Designing a minibinder for an Abiotrophia RNase H type-1 domain-containing protein

Target sequence: MLKVYTDAAFAYKNQSAGLAIRILAPNQLYEQVVFLQELADNHQAEFLAILHALDWLIELGLTQDFIWLHADSQVAIRAIEKSYIKDSRYAPILDHILNRLDHFPNLYVKWIAEKENQAADQLAKSSLNKAVSWKRTSLR

Starting binder: RSELYRELAELLENGLEEEAYERFKRRFMERQGSEDDSEELLREIREMFEHEVRKIRRELRRRR

Backbone model:
Amino acid sequence: MLKVYTDAAFAYKNQSAGLAIRILAPNQLYEQVVFLQELADNHQAEFLAILHALDWLIELGLTQDFIWLHADSQVAIRAIEKSYIKDSRYAPILDHILNRLDHFPNLYVKWIAEKENQAADQLAKSSLNKAVSWKRTSLR
Amino acid sequence: RSELYRELAELLENGLEEEAYERFKRRFMERQGSEDDSEELLREIREMFEHEVRKIRRELRRRR
């Protein structure tokens, strides 16, 4: 089973975000941060973190396993579970997410509290504060 | 909704929770491709199943 954690940090001052993706495989830890600009709000950043996680799982060839994706955004998790959101700021990103989900026969989403997502939160804040993007893989 | 979801929902409506767990666990083990019954893995399978059962039961209540 793969456990995935996503988070985003957003700065309203300059409309930028740091995205964080953590993929916990049995023997590997994959981590990515993505610095983005010109975002509407923190909810849009949370949707984009999930989309980047799905795209990275596809790139890694990790689509057929059981995947448990965790996020602390109720807006994003509920939208995915309902396959719908009315708000035009998020609906196009949700459509991209739903299209990616066709590659994942056993992906499940779970809402978690912010206190349960601290590792992803720290990575997202670090990306935002340093304006950097990177990927890394480590043994676990 | 997946085929597994529909199978689990039917079993749960009939009060067959342990049968639903065995169905979920079987799907999980088929995807793992090996026989791993470590105590940690079994706890994770059960936790994931219980989380999904709560979602299914919430949805079934809305239909009434």
């Amino acid at each position: 089973m793969l456990k995935v954690y996503t988070d985003a940090a957003f700065a309203y001052k300059n409309q930028s975000a740091g995205l964080a993706i953590r993929i916990l495989a049995p023997n590997q830890l994959y981590e990515q941060v993505v610095f983005l600009q010109e975002l509407a709000d923190n909810h849009q950043a949370e949707f984009l973190a999930i989309l980047h996680a799905l795209d990275w799982l596809i790139e890694l060839g990790l689509t057929q396993d059981f995947i448990w994706l965790h996020a602390d955004s109720q807006v994003a998790i509920r939208a995915i579970e309902k396959s719908y959101i009315k708000d035009s700021r998020y609906a196009p990103i949700l459509d991209h997410i739903l299209n990616r989900l066709d590659h994942f026969p056993n992906l499940y989403v779970k809402w978690i509290a912010e206190k349960e997502n601290q590792a992803a939160d720290q990575l997202a804040k670090s990306s935002l504060n340093k304006a950097v993007s990177w990927k890394r893989t480590s043994l676990r | 909704r997946s085929e597994l979801y529909r199978e689990l929902a039917e079993l749960l409506e009939n009060g067959l929770e342990e049968e639903a767990y065995e169905r979920f666990k079987r799907r999980f083990m088929e995807r793992q491709g090996s026989e791993d019954d470590s105590e940690e893995l079994l706890r994770e399978i059960r936790e994931m199943f219980e989380h999904e059962v709560r979602k299914i039961r919430r949805e079934l209540r809305r239909r009434r």

The site centres on target Phe66, Trp68 and Tyr108, with Met1, Lys3, Glu81 and Lys110 around them. The 64-residue binder meets it with helices 2 and 3. All structures and binding outcomes here come from computer prediction, not measurement. Each step makes substitutions in the incumbent, the best binder so far.

Step 1. Problem: Binder Phe24 and Arg31 rest on target Phe66, while binder Glu44 touches target Met1 and pairs with Lys3. What do p.Phe24Gln, p.Arg31Leu and p.Glu44Lys do together? Solution: The modelled interaction gets much weaker, and no reliable pose emerges. Lost aromatic packing and repulsion from target Lys3 are both plausible causes.

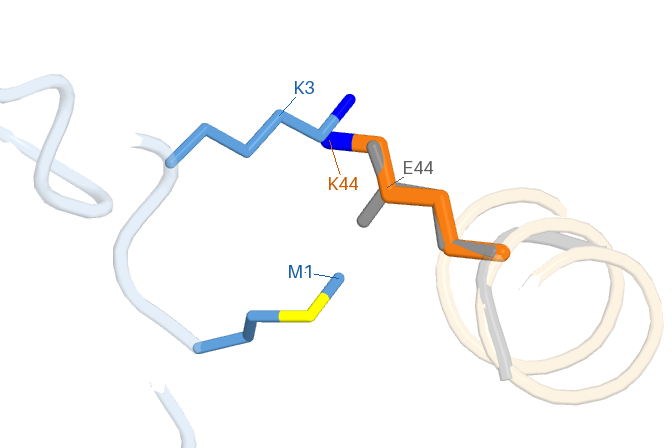
The p.Glu44Lys substitution overlaid on the incumbent's pose, with the old side chain gray, the new orange, and target Met1 and Lys3 blue. Dashes in these pictures mark polar contacts in a single prediction; the text counts only contacts that most of the models share.

Step 2. Problem: Binder Arg31, in helix 2, lies against target Phe66. How does p.Arg31Lys fare? Solution: The prediction is about level, so the incumbent stays. Lysine keeps that contact and hydrogen-bonds to the target's Gln64 backbone, suggesting that either long, positive side chain fits.

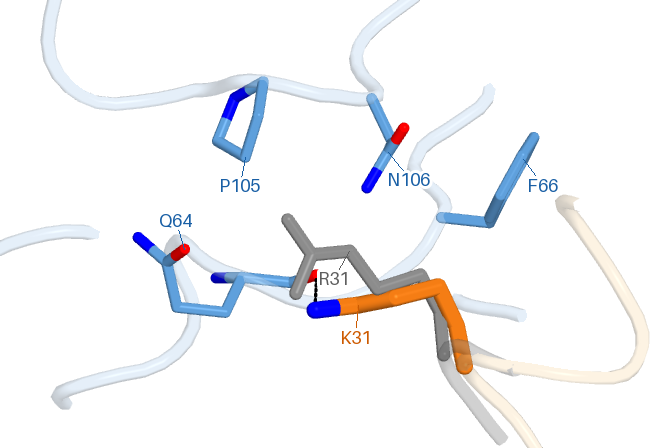
The p.Arg31Lys substitution beside target Gln64 and Phe66.

Step 3. Problem: Binder Met48, in helix 3, nestles among target Met1, Phe66, Trp68 and Tyr108. What follows from p.Met48Phe? Solution: The variant comes out far behind in the prediction and cannot be placed with confidence. A rigid ring probably fits poorly where flexible methionine can bend between aromatic neighbours.

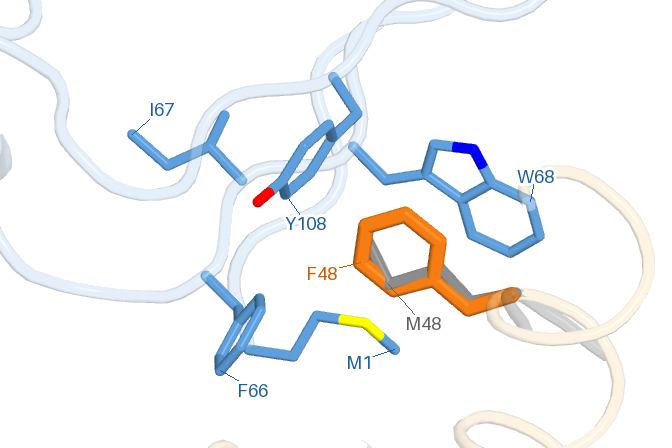
The p.Met48Phe substitution among target Met1, Phe66, Trp68 and Tyr108.

Step 4. Problem: Binder Phe28 contacts target Met1 and Phe66; binder Glu47 contacts target Trp68 and forms a salt bridge with Lys110. What about p.Phe28Leu with p.Glu47Gln? Solution: Predicted binding hardly moves, and neither is kept. Leucine retains only target Phe66, while glutamine loses the bridge and just grazes Trp68. Binder Arg27 loses a hydrogen bond, but binder Leu4 now reaches target Phe66, perhaps compensating.

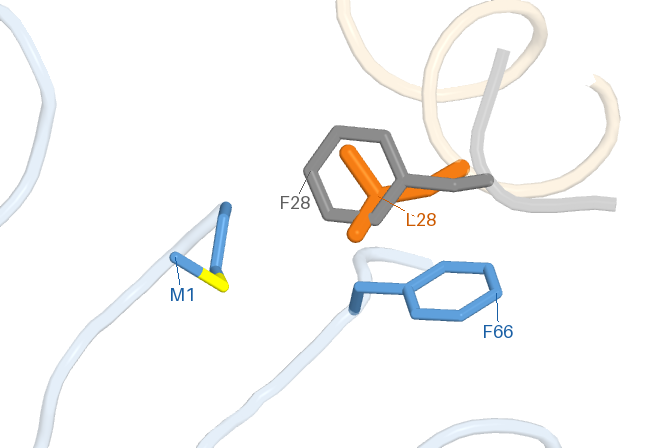
The p.Phe28Leu substitution with target Met1 and Phe66.

Step 5. Problem: What happens when p.Phe28Asp replaces the helix 2 ring lying against target Met1 and Phe66? Solution: It is predicted to impair binding severely, leaving no dependable pose. Since leucine is tolerated in step 4, the likely difficulty is a short, charged group on a nonpolar surface.

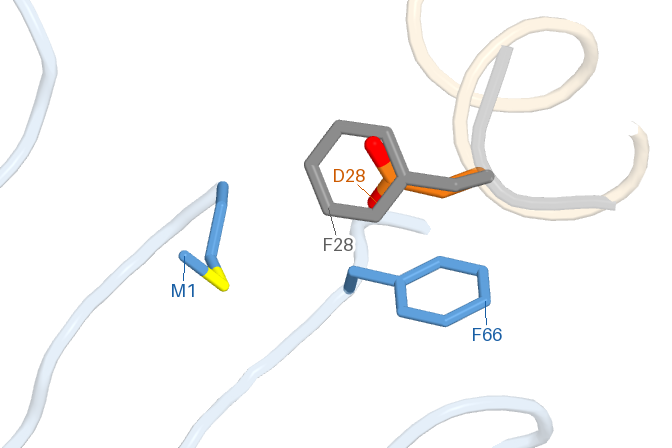
The p.Phe28Asp substitution overlaid on the incumbent's pose, near target Met1 and Phe66.

Step 6. Problem: Binder Glu44, in helix 3, touches target Met1 and pairs with Lys3. How does p.Glu44Phe compare? Solution: It scores far below the incumbent, with no trustworthy placement. Phenylalanine cannot form the salt bridge, and its bulk may add to the cost.

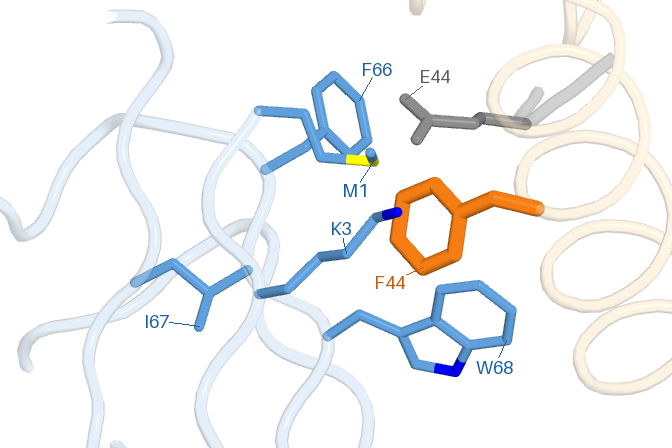
The p.Glu44Phe substitution near target Met1, Lys3 and Trp68.

Step 7. Problem: Binder Arg27 and Arg31 contact target Phe66, the former also hydrogen-bonding to Asn106; binder His51 meets target Trp68 and Lys110. What comes of p.Arg27Ser, p.Arg31Gln and p.His51Tyr? Solution: The prediction is roughly a tie, and the incumbent stands. Serine only brushes target Phe66, and binder Lys55 loses its salt bridge to target Glu81. New hydrogen bonds, from glutamine to target Asp65 and tyrosine to target Glu81, may offset the losses.

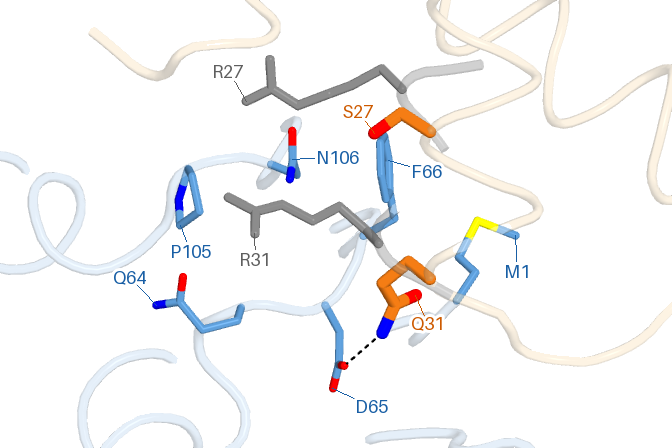
The p.Arg31Gln and p.Arg27Ser substitutions with target Asp65, Phe66 and Asn106.

Step 8. Problem: Binder Leu4, in helix 1, makes glancing contact with target Tyr108. What does p.Leu4Ile do? Solution: Modelled binding is essentially unchanged, so leucine stays. Isoleucine is equally peripheral, which probably makes its different branching unimportant.

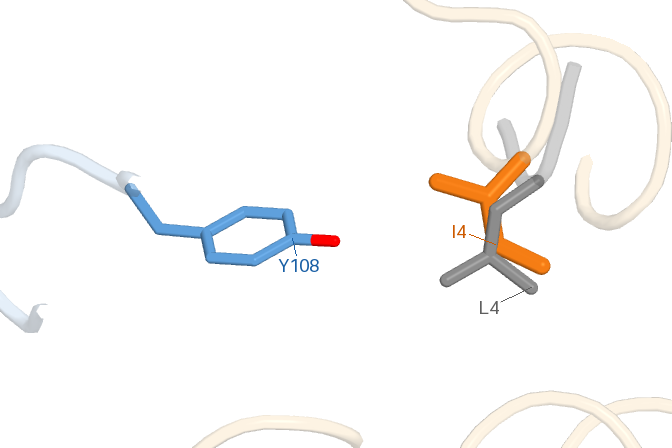
The p.Leu4Ile substitution near target Tyr108.

Step 9. Problem: Binder Arg31 touches target Phe66, whereas binder Glu39 has no consistent partner on the target. How do p.Arg31Lys and p.Glu39Pro fare? Solution: They score about level with the incumbent and are not adopted. Lysine preserves the packing, and proline makes no lasting contact. Its place near the start of helix 3 may explain why it is tolerated.

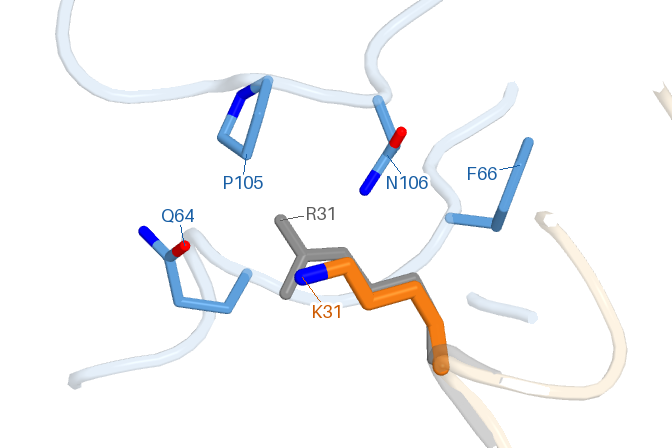
The p.Arg31Lys substitution with target Gln64, Phe66 and Asn106.

Step 10. Problem: Binder Glu44 and Glu47 pair with target Lys3 and Lys110, respectively. What results from p.Glu44Pro with p.Glu47Met? Solution: The modelled interaction gets weaker, and the pose is uncertain. Both acids are gone and proline may distort helix 3, but these effects cannot be separated.

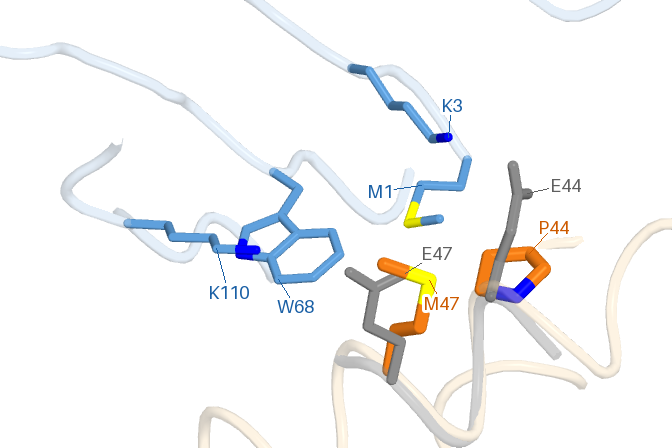
The p.Glu47Met and p.Glu44Pro substitutions overlaid on the incumbent's pose, near target Lys3 and Lys110.

Step 11. Problem: Besides those two salt bridges, binder Lys55 pairs with target Glu81 and hydrogen-bonds to the Val109 backbone. What do p.Glu44Asp, p.Glu47Val and p.Lys55Asn yield? Solution: This variant comes out behind in the prediction, without a settled pose. Aspartate keeps the charge but may lack the reach; the other two lost charges could also be responsible.

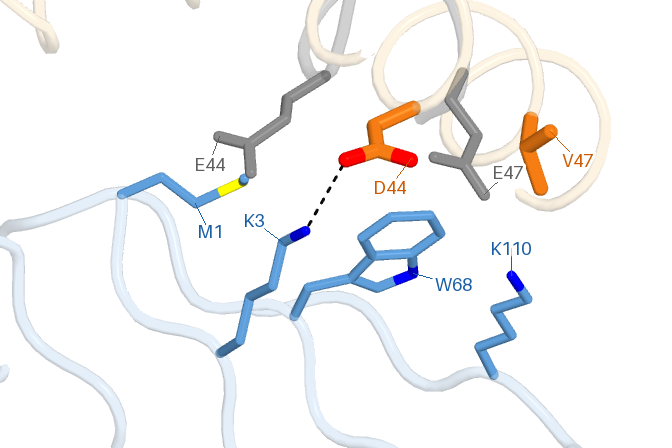
The p.Glu44Asp and p.Glu47Val substitutions beside target Lys3, Trp68 and Lys110.

Step 12. Problem: What is the effect of p.Glu44Trp, where glutamate meets target Met1 and Lys3? Solution: It is predicted to impair binding, and no convincing complex forms in the model. Every variant replacing binder Glu44 has fallen behind, consistent with target Lys3 preferring an acid of this length.

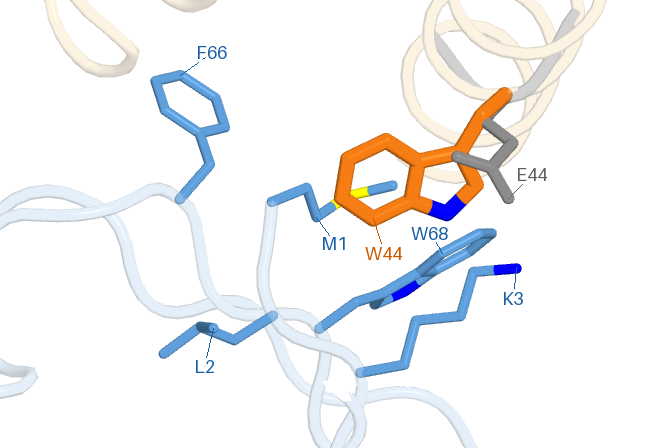
The p.Glu44Trp substitution overlaid on the incumbent's pose, near target Met1 and Lys3.

Step 13. Problem: Binder Phe24 and Arg31 lean on target Phe66, and binder Glu52 on target Tyr108. How do p.Phe24Val, p.Arg31Met and p.Glu52Phe compare? Solution: They score below the incumbent, which is still the starting design. The pose is too uncertain to explain why, though valine may be too small to replace the ring.

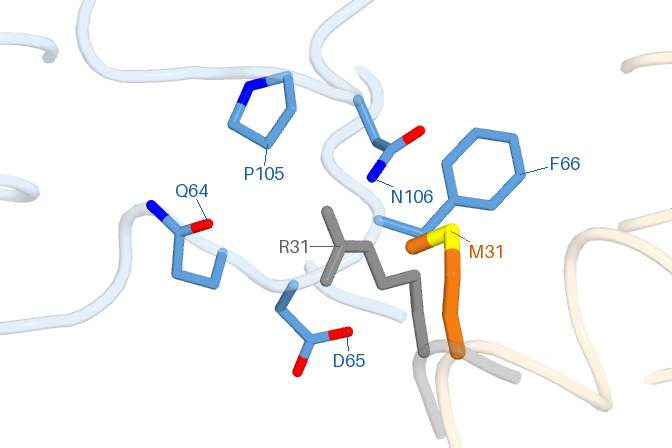
The p.Arg31Met substitution near target Asp65 and Phe66.

Step 14. Problem: Binder Phe24, in helix 2, sits against target Phe66. What happens when p.Phe24Tyr adds a hydroxyl? Solution: The modelled interaction gets much stronger, making this the new incumbent. Tyrosine keeps the packing and hydrogen-bonds to target Tyr108, probably the main benefit. Binder Arg31 gains target Gln64 packing and an Asp65 salt bridge, and binder His51 reaches target Tyr108. Meanwhile, binder Arg27 loses its hydrogen bond to target Asn106, Glu44 its contact with target Met1, and Lys55 its bridge to target Glu81.

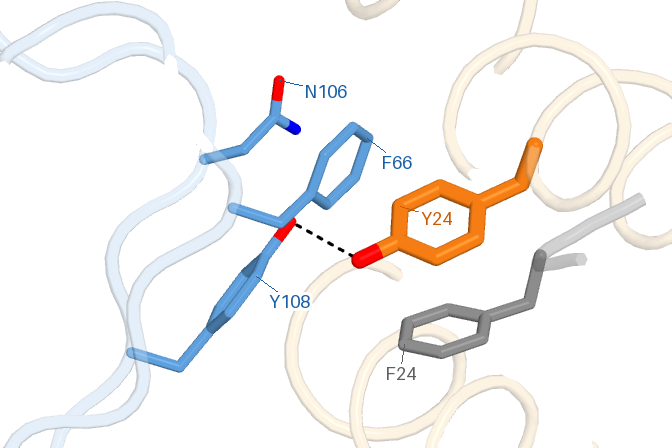
The p.Phe24Tyr substitution with target Phe66, Asn106 and Tyr108.

Step 15. Problem: In helix 3, binder Val53 has no regular target contact, while Arg58 hydrogen-bonds to the target's Glu81 backbone. What follows from p.Val53Ala and p.Arg58Lys? Solution: The pair comes out far behind in the prediction and is dropped. With no reliable pose, the cause is open: lysine may miss the backbone bond, or alanine may loosen the binder's own packing.

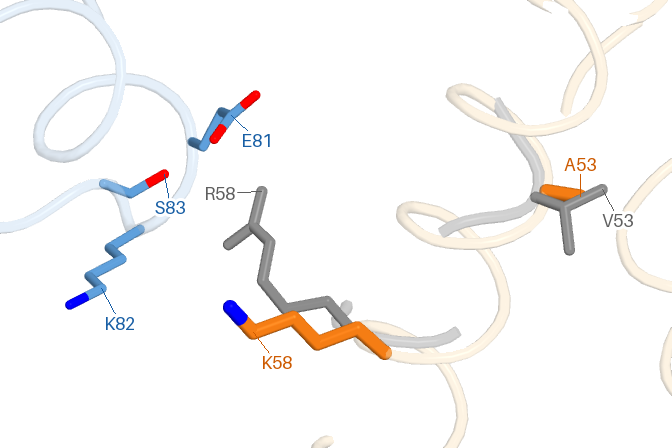
The p.Arg58Lys and p.Val53Ala substitutions overlaid on the incumbent's pose, with target Glu81, Lys82 and Ser83.

Step 16. Problem: Binder Gln32 hydrogen-bonds to the target's Met1 backbone, binder Glu52 touches and hydrogen-bonds to target Tyr108, and binder Lys55 skims target Pro105. What do p.Gln32Asn, p.Glu52Gln and p.Lys55Arg do? Solution: Together they are predicted to improve binding, and all join the incumbent. Asparagine only grazes target Met1, while glutamine and arginine both lie against target Tyr108. Arginine also hydrogen-bonds to the target's Leu107 backbone, so its longer reach may help, though no substitution is tested alone.

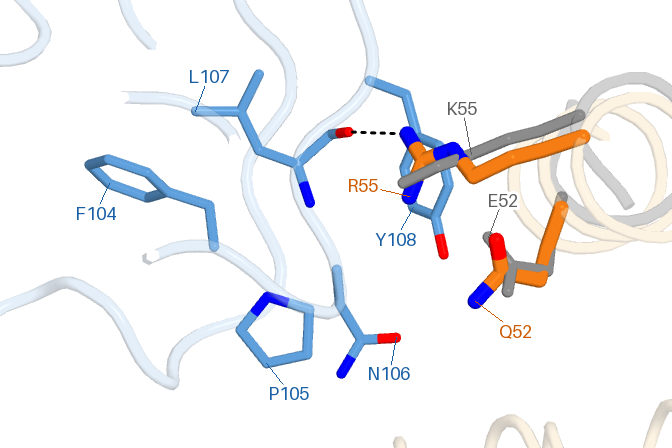
The p.Glu52Gln and p.Lys55Arg substitutions beside target Pro105, Leu107 and Tyr108.

Step 17. Problem: Binder Arg27 and Arg31 both contact target Phe66; the latter also touches target Gln64 and pairs with Asp65. How do p.Arg27Ala and p.Arg31Lys fare? Solution: The variant scores above the incumbent and replaces it. Alanine scarcely reaches target Phe66, lysine rests on target Asp65 and Phe66 with the bridge intact, and binder Asn32 settles against target Met1. Lysine made little difference in steps 2 and 9, so the gain may reflect less crowding or repulsion along helix 2.

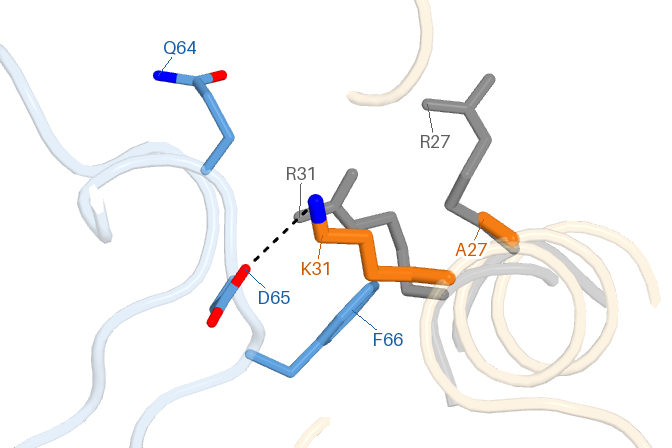
The p.Arg31Lys and p.Arg27Ala substitutions with target Gln64, Asp65 and Phe66.

The best design carries the substitutions from steps 14, 16 and 17. It comes out far ahead of the start in the prediction, with a confidently modelled interface.

Final binder: RSELYRELAELLENGLEEEAYERYKRAFMEKNGSEDDSEELLREIREMFEHQVRRIRRELRRRR

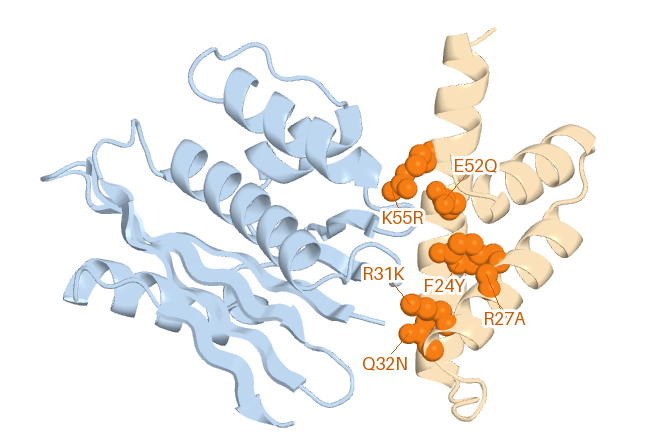
The final complex, with the target pale blue, the binder pale orange, and side chains that differ from the start as orange spheres.

The predictions favor a nonpolar centre on the binder: flexible Met48 among the target's aromatic rings, and a hydrophobic residue at position 28 against target Phe66. At binder position 24 they favor tyrosine, the only individually demonstrated gain, which combines ring packing with a hydrogen bond to target Tyr108.

Around this centre, they favor binder Glu44 opposite target Lys3. Binder Lys31 and Glu47 pair with target Asp65 and Lys110, and binder His51 meets target Trp68 and Tyr108, though these three positions appear more tolerant. In the final model, the long polar side chains of binder Gln52, Arg55 and Arg58 hydrogen-bond to the target backbone, as does Asn32, and alanine suffices at position 27. Support for these choices comes only from combined substitutions.

The predictions argue against a rigid ring at binder position 48, an acid at 28, or replacing Glu44. Even conservative changes to binder Val53 and Arg58, made together, carry a large predicted cost.